Researcher: The target is general transcription and DNA repair factor IIH subunit TFB5, from a chordate, and the binder is a 123-residue nanobody.

Target sequence: MVNVMKGVLVECDPAMKQFLLYLDETSALGKKFIIQDLDDTHVFILAEVVQILQERVGELMDQNSFPITQK

Starting design: QWQLVESGGGLVQAGGSLRLSCTASGFTVSNHPMGWYRQTAGNEREWVAFIYPGGGTHYADSVKGRFTISRDNAKNTVYLQMNSLKPEDTAVYYCAAMRRSGGGLFYFAKYYWGQGTPVTVSS

Computed backbone of the complex, before any changes:
């Protein structure tokens, strides 16, 4: 049996959650990737996007001038 | 080691009900997000429901109002109550445990799966 999983649960703080929503809304990764907005700290995303986020999040944040967290 | 055993699948008529069980060993179900997925031949595993350590739940649109995820912490078991079953619900159902993995800005779930329990809904 081939195990193919469409989505992966992601946990992050609320500021980073808003950043992911922004990337999805603007198609900054070239496509919509959020399968389900779950709550302030959880989102279900396409599995193929996980590696892109792991490798490029800092670059993407700088390019979009998105604040990470405010005190 | 983390293990999950599903049970409760079978053949049921459309409109009927079935309750699936997932008993965990090697970890405590209330400490991790738990979920149910389902799969038909030749397709990706489709998300059905999640339950979080705090008790919050989420459902796929296709099952909202018909399926309920719950857990019994004393038995270390997660349930999926399936009501108003349709032929489209026919699938192998998998229990999933989601262990936090990674670091930095994001934690991505590492998934642990049971062997699955088949459900057939006849018209």
């Amino acid at each position: 049996m081939v195990n193919v999983m469409k989505g992966v649960l992601v946990e992050c703080d609320p500021a980073m959650k808003q950043f992911l929503l922004y990337l999805d809304e603007t198609s900054a990764l070239g496509k919509k990737f959020i399968i389900q907005d779950l709550d302030d700290t959880h989102v279900f995303i396409l599995a193929e996007v996980v590696q892109i986020l792991q490798e490029r999040v800092g670059e993407l944040m700088d390019q979009n001038s998105f604040p990470i967290t405010q005190k | 080691q983390w293990q999950l055993v599903e049970s409760g699948g079978g053949l049921v008529q459309a409109g009927g009900s079935l309750r699936l069980s997932c008993t965990a060993s090697g970890f405590t179900v209330s400490n991790h997000p738990m979920g149910w997925y389902r799969q038909t031949a030749g397709n990706e595993r489709e998300w059905v429901a999640f339950i979080y350590p705090g008790g919050g739940t989420h459902y796929a649109d296709s099952v909202k109002g018909r399926f309920t995820i719950s857990r019994d912490n004393a038995k270390n078991t997660v349930y999926l109550q399936m009501n108003s079953l349709k032929p489209e619900d026919t699938a192998v159902y998998y229990c999933a445990a989601m262990r936090r993995s990674g670091g930095g800005l994001f934690y991505f779930a590492k998934y642990y799966w049971g062997q699955g329990t088949p459900v057939t809904v006849s018209s």

How does this design sit on the target?

Modeller: It has no reliably predicted placement. All structures and binding effects here, however plausible, are computed rather than measured. Edits are always to the binder, and numbering runs sequentially along each chain, not by an antibody scheme.

Researcher: Is Phe106Val deleterious to binding of the target?

Modeller: No, it is predicted to be about neutral. It trades an aromatic ring in CDR3, the third binding loop, for a small branched side chain. Neither version docks convincingly, so there are no contacts to compare. The starting design remains the running best.

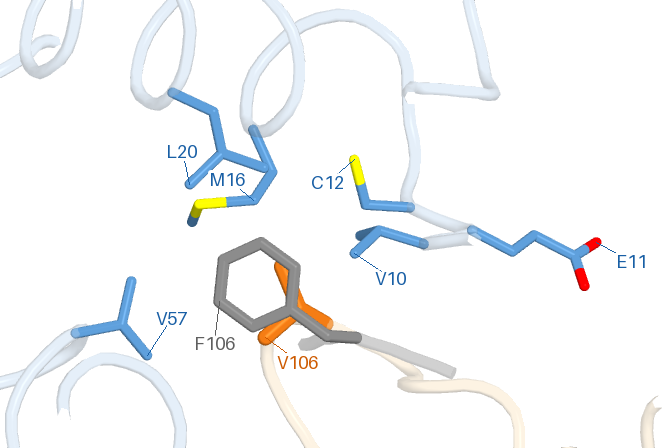
Phe106Val, with the old side chain gray, the new one orange, and target residues including Val10, Met16 and Leu20 blue. Throughout, dashed lines are the polar contacts of just the one model drawn; the text goes by what most predictions agree on, which may be fewer bonds.

Researcher: How do His58Asn and Phe108Met together affect recognition of the target?

Modeller: Predicted recognition suffers. CDR2 gets a smaller polar residue and CDR3 a flexible chain in place of a ring, but the placement stays uncertain, so contacts cannot explain the decline.

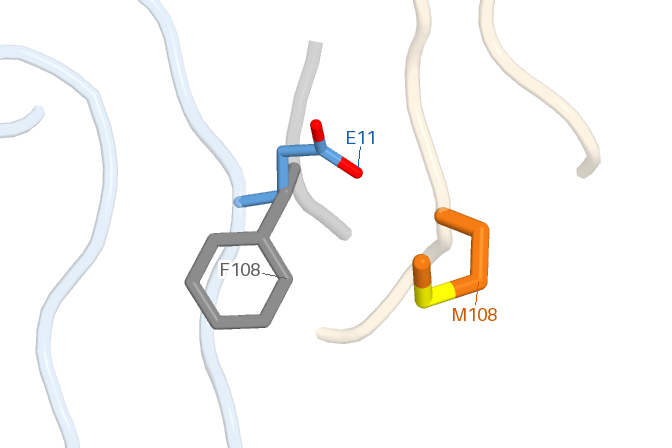
Phe108Met near target Glu11, with the old binder overlaid on the new pose.

Researcher: How would Phe106Ile, Tyr107Phe and Phe108Tyr change the interaction?

Modeller: They are expected to weaken it. These CDR3 neighbours respectively lose a ring, lose a hydroxyl and gain one. Without a dependable pose, I cannot say why the combination does worse.

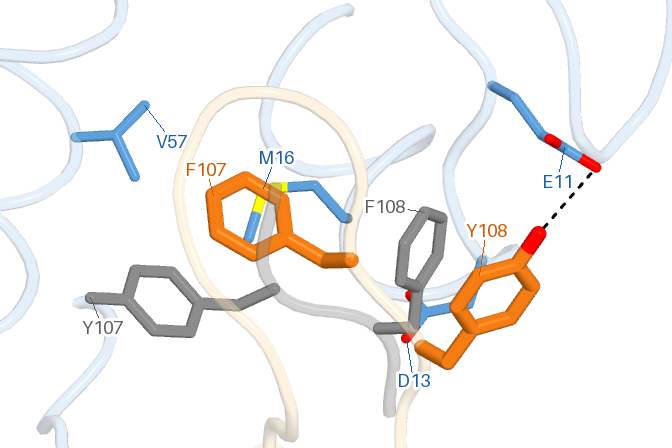
Phe108Tyr and Tyr107Phe with target Glu11, Asp13, Met16 and Val57, the old binder overlaid on the new pose.

Researcher: Would a variant with His58Lys and Ala109Leu lose grip on the target?

Modeller: Yes, its modelled grip loosens. It puts a positive charge in CDR2 and a larger hydrophobic side chain in CDR3, and still has no settled interface to interpret. The starting design stays.

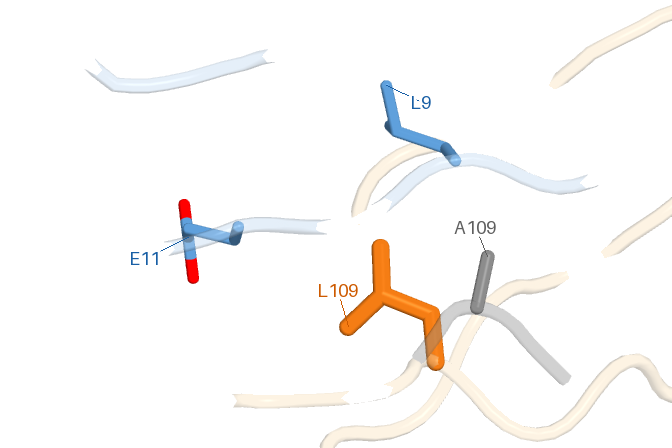
Ala109Leu with target Leu9 and Glu11.

Researcher: Would ordering Ala109Leu alone give me a better binder?

Modeller: Yes, a far better one by prediction, and it becomes the running best. The binder now takes a defined position, with its Leu109 against target Leu9, plausibly a hydrophobic foothold. Since the previous variant differs only by His58Lys, that lysine appears harmful in this setting.

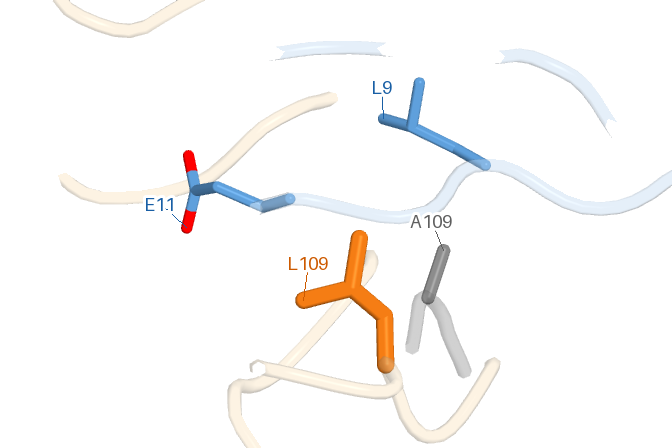
Ala109Leu alone, beside target Leu9 and Glu11.

Researcher: Is combining Tyr52Leu, Gly54Ser and Leu109Ala deleterious to binding?

Modeller: No, it is predicted to be advantageous, and all three carry forward. In CDR2, Tyr52 lies against target Leu9 and His42, whereas Leu52 meets target Leu38 and Asp39. Ser54 grazes that aspartate, where glycine has no steady partner. The restored Ala109 still touches target Leu9 and adds a hydrogen bond between their backbones, so leucine at 109 is dispensable here.

Binder Arg100, Leu105 and Phe106 gain contacts with target Glu11, Val57 and Val10 respectively, while framework Tyr37 and Glu44 lose theirs near the target's N-terminus. This suggests a shift toward engagement through CDR3, though no single edit can take the credit.

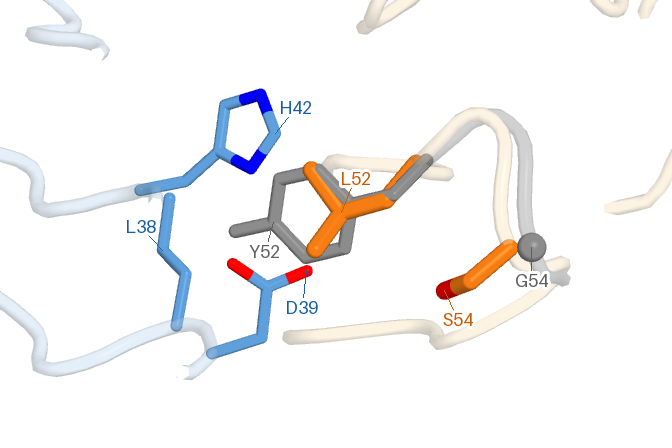
Tyr52Leu and Gly54Ser with target Leu38, Asp39 and His42, the old binder overlaid on the new pose.

Researcher: Could you help me understand what His58Asn and Phe106Leu do to recognition?

Modeller: Computed recognition improves, making this the running best. Asn58 gives up histidine's hydrogen bond to the backbone of target Leu38, but still rests on that residue and also reaches target Gln36. Leu106 keeps the hydrophobic patch of target Val10, Cys12, Met16 and Leu20, exchanging Val57 for Leu53. Leucine may fit between strand and helices better than a flat ring, but either edit could be responsible.

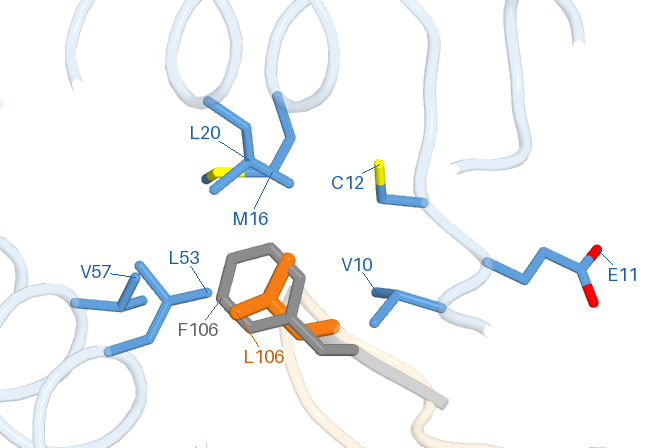
Phe106Leu among target Val10, Cys12, Met16, Leu20, Leu53 and Val57.

Researcher: How would Phe50Leu change the interaction?

Modeller: It would greatly weaken the predicted interaction. In CDR2, Phe50 bridges target Leu9, Leu38 and Phe44, whereas leucine reaches only Leu38. Binder Leu52 also loses target Leu38, and new contacts with target Val4 and Gln36 do not compensate. Hydrophobicity alone seems insufficient: spanning these strands probably takes the ring's breadth.

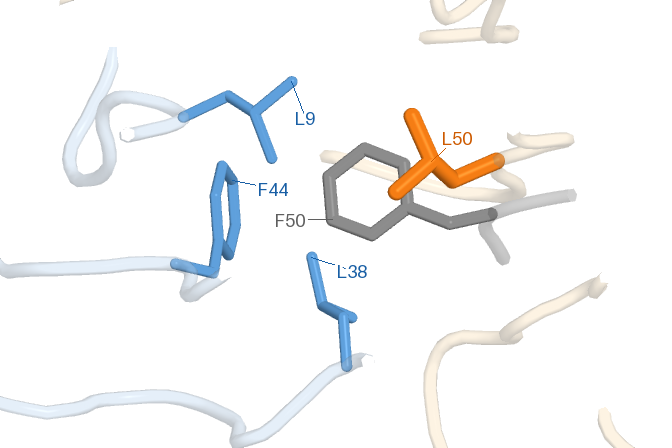
Phe50Leu with target Leu9, Leu38 and Phe44.

Researcher: If Phe50Thr, Leu52Val and Tyr107Leu were made together, would the binder lose grip?

Modeller: Yes, its predicted grip loosens sharply, and no reliable pose remains. In the running best, Phe50 covers its hydrophobic patch, Leu52 meets target Leu38, Asp39 and His42, and Tyr107 lies along target Glu11, their backbones hydrogen bonded. Shrinking all three probably removes too much contact surface.

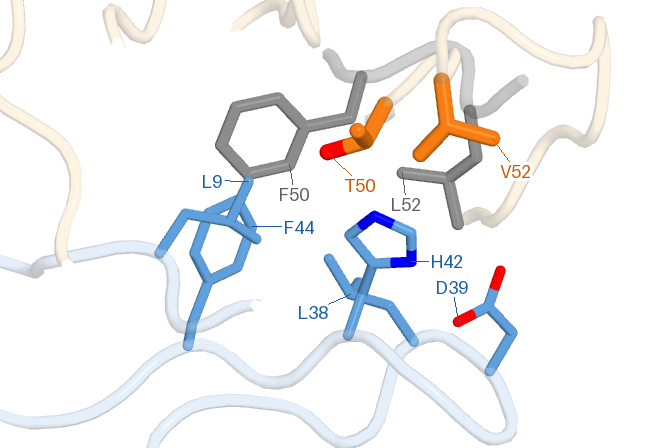
Leu52Val and Phe50Thr with target Leu9, Leu38, Asp39, His42 and Phe44.

Researcher: Would Tyr111Asp give me a better binder than I have now?

Modeller: No, a far worse one is predicted. Tyr111 in CDR3 leans on target Val8 and hydrogen bonds to the backbone of target Leu9. Aspartate makes no lasting contact, presumably being too short for that bond and too polar for the valine. A new contact between binder Tyr37 and target Phe44 does not make up for it.

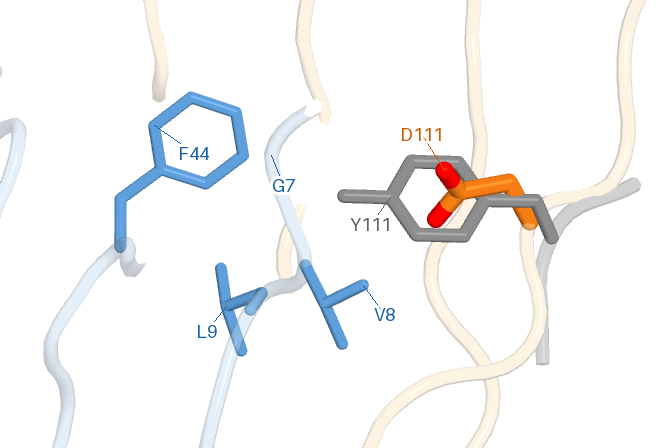
Tyr111Asp with target Gly7, Val8, Leu9 and Phe44.

Researcher: Is Phe50Glu deleterious to binding?

Modeller: Yes, it is predicted to be severely deleterious, and the binder no longer docks convincingly. A carboxylate replaces the ring covering target Leu9, Leu38 and Phe44. Burying a charge among such nonpolar side chains costs it its water without offering a partner, which probably explains the loss.

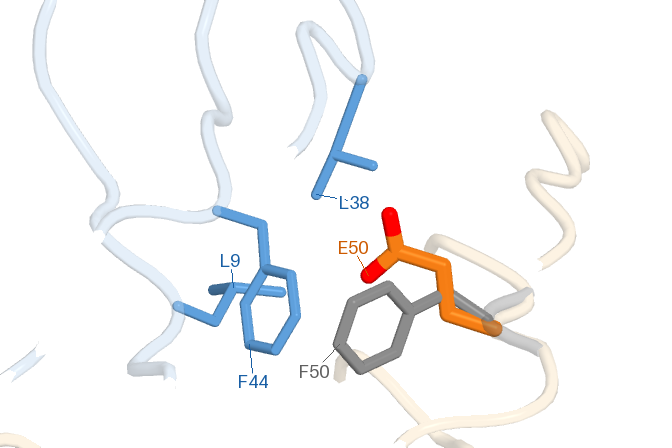
Phe50Glu with target Leu9, Leu38 and Phe44, the variant overlaid on the earlier design's pose.

Researcher: What effect do Ser54Gly, Asn58His and Leu106Phe have on recognition?

Modeller: Modelled recognition suffers. Gly54 loses the light touch on target Asp39, His58 regains its bond to target Leu38 but leaves Gln36, and Phe106 meets target Val57 instead of Leu53, which binder Phe108 picks up. These reversions leave only Tyr52Leu, so the other three retained edits appear to help as a group.

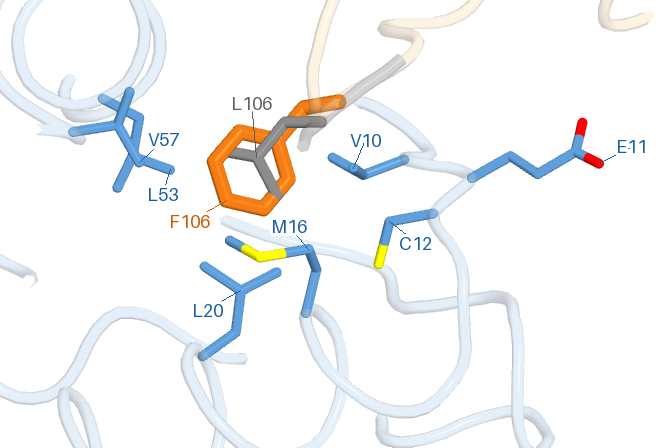
Leu106Phe among target Val10, Cys12, Met16, Leu20, Leu53 and Val57.

Researcher: How would Pro33Leu, Asn58Val and Leu105Ile change the interaction?

Modeller: They are expected to weaken it greatly. Leu33 in CDR1 keeps target Leu9 and adds His42, Val58 keeps target Gln36 and Leu38, and Ile105 in CDR3 keeps target Met16, Val57 and Met61. Binder Leu106 slips off target Leu20, but the contacts hardly explain so large a drop.

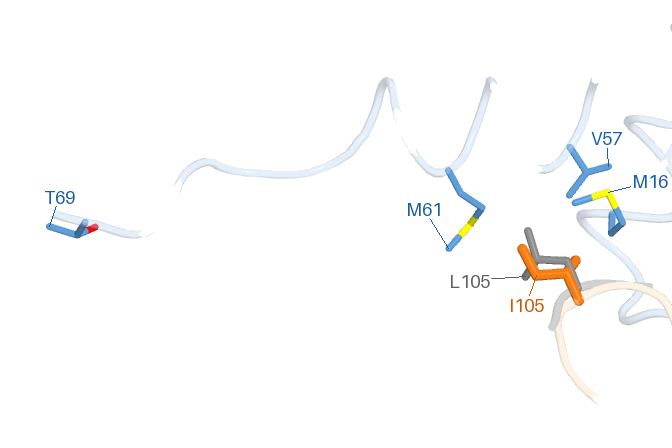
Leu105Ile with target Met16, Val57, Met61 and Thr69.

Researcher: Would a variant with Phe50Tyr and Met98Phe lose grip?

Modeller: Yes, its computed grip is far looser, and its placement becomes uncertain. Binder Phe50 and CDR3's Met98 both press on target Leu9 in the running best. An extra hydroxyl and a rigid ring may crowd that shared spot, though their effects cannot be separated.

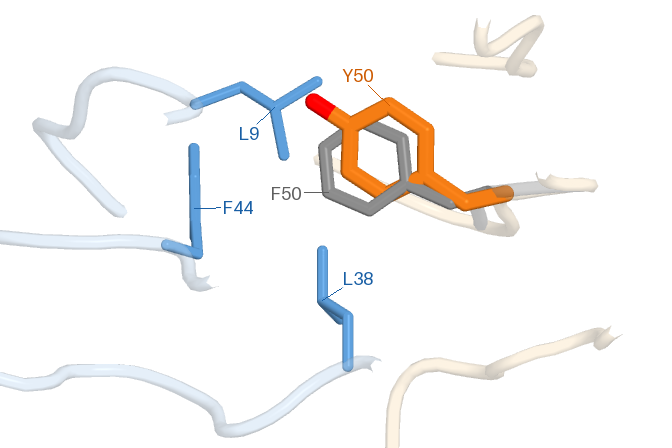
Phe50Tyr with target Leu9, Leu38 and Phe44.

Researcher: Would ordering Pro33Met with Tyr107Trp give me a better binder?

Modeller: No, the prediction is a far worse binder, with no trustworthy pose. Pro33 ordinarily touches target Leu9, and Tyr107 pairs with the backbone of target Glu11. Both replacements are bulkier, and either might disturb the close approach to that strand.

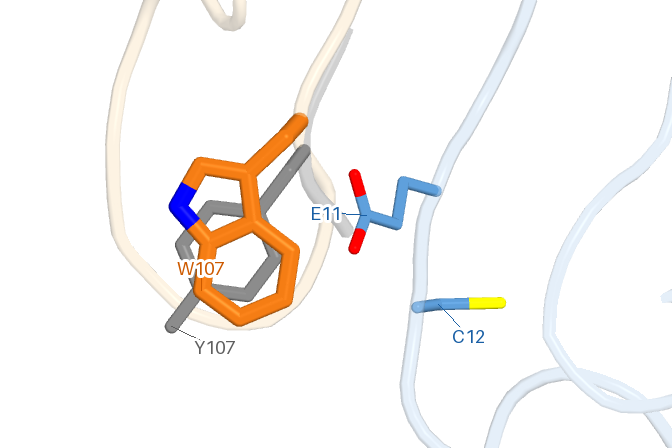
Tyr107Trp with target Glu11 and Cys12.

Researcher: Are Asn58His, Phe108Leu and Ala109Val together deleterious?

Modeller: Yes, strongly so in the prediction. His58 again trades target Gln36 for a bond to Leu38. Leu108 keeps target Val50 and Gln54 but loses Val10, and Val109 touches target Leu9 without the backbone hydrogen bond. Binder Leu106 loses target Cys12, while contacts appear at target Val4 and Met5. I infer that CDR3 sits less snugly along the strand.

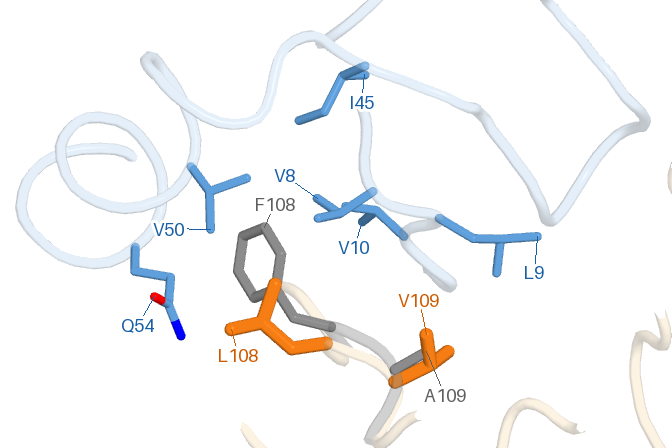
Phe108Leu and Ala109Val with target residues including Leu9, Val10, Val50 and Gln54.

Researcher: How does Pro33Ser affect recognition?

Modeller: Predicted recognition looks essentially the same. Serine touches target Leu9 as proline does, suggesting that a small residue suffices. Binder Glu44 gains target Val4, and binder Tyr111 and Trp113 gain target Met5, without evident benefit. The running best is unchanged.

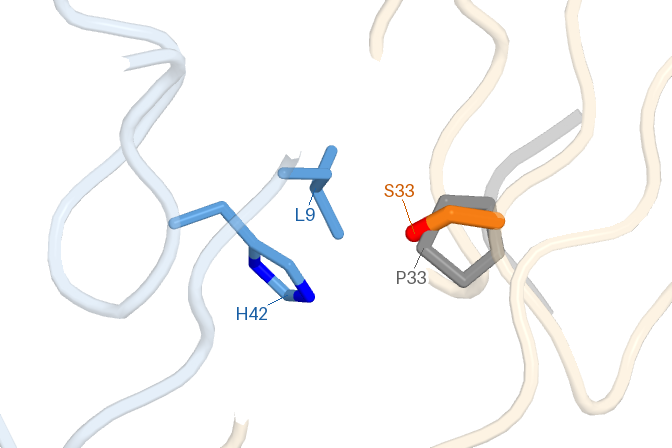
Pro33Ser with target Leu9 and His42.

Researcher: Which design is best overall?

Modeller: The one carrying Tyr52Leu, Gly54Ser, His58Asn and Phe106Leu. It is predicted to bind far better than the start, with a confidently modelled interface.

Final design: QWQLVESGGGLVQAGGSLRLSCTASGFTVSNHPMGWYRQTAGNEREWVAFILPSGGTNYADSVKGRFTISRDNAKNTVYLQMNSLKPEDTAVYYCAAMRRSGGGLLYFAKYYWGQGTPVTVSS

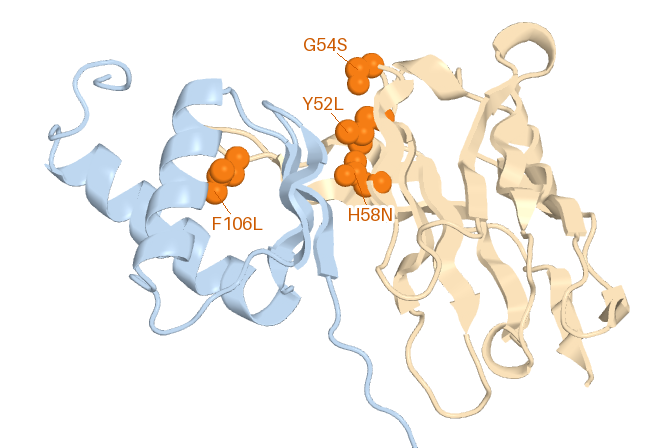
The final complex, with the target pale blue, the binder pale orange, and side chains that differ from the start as orange spheres.

Researcher: What does this target want from a binder?

Modeller: The predictions favor a CDR3 lying along the target strand from Val8 to Glu11. Binder Tyr107 and Ala109 pair with its backbone, Tyr111 adds packing and a hydrogen bond, and Arg100 forms a salt bridge with target Glu11. Hydrophobic Leu105, Leu106 and Phe108 on the same loop cover the neighbouring helices.

Across the target's sheet, they favor phenylalanine at binder position 50, accompanied by Leu52, small polar Ser54 and Asn58, and framework Trp47. Binder Met98 and a compact proline or serine at 33 help surround target Leu9.

They argue most directly against a smaller or charged residue at binder position 50 and aspartate at 111. Extra bulk at 33, 50, 98 or 107 also looks unfavorable, though that evidence comes only from combined edits. New contacts near the target's N-terminus appear to be no substitute for covering its hydrophobic patches and keeping the backbone pairing.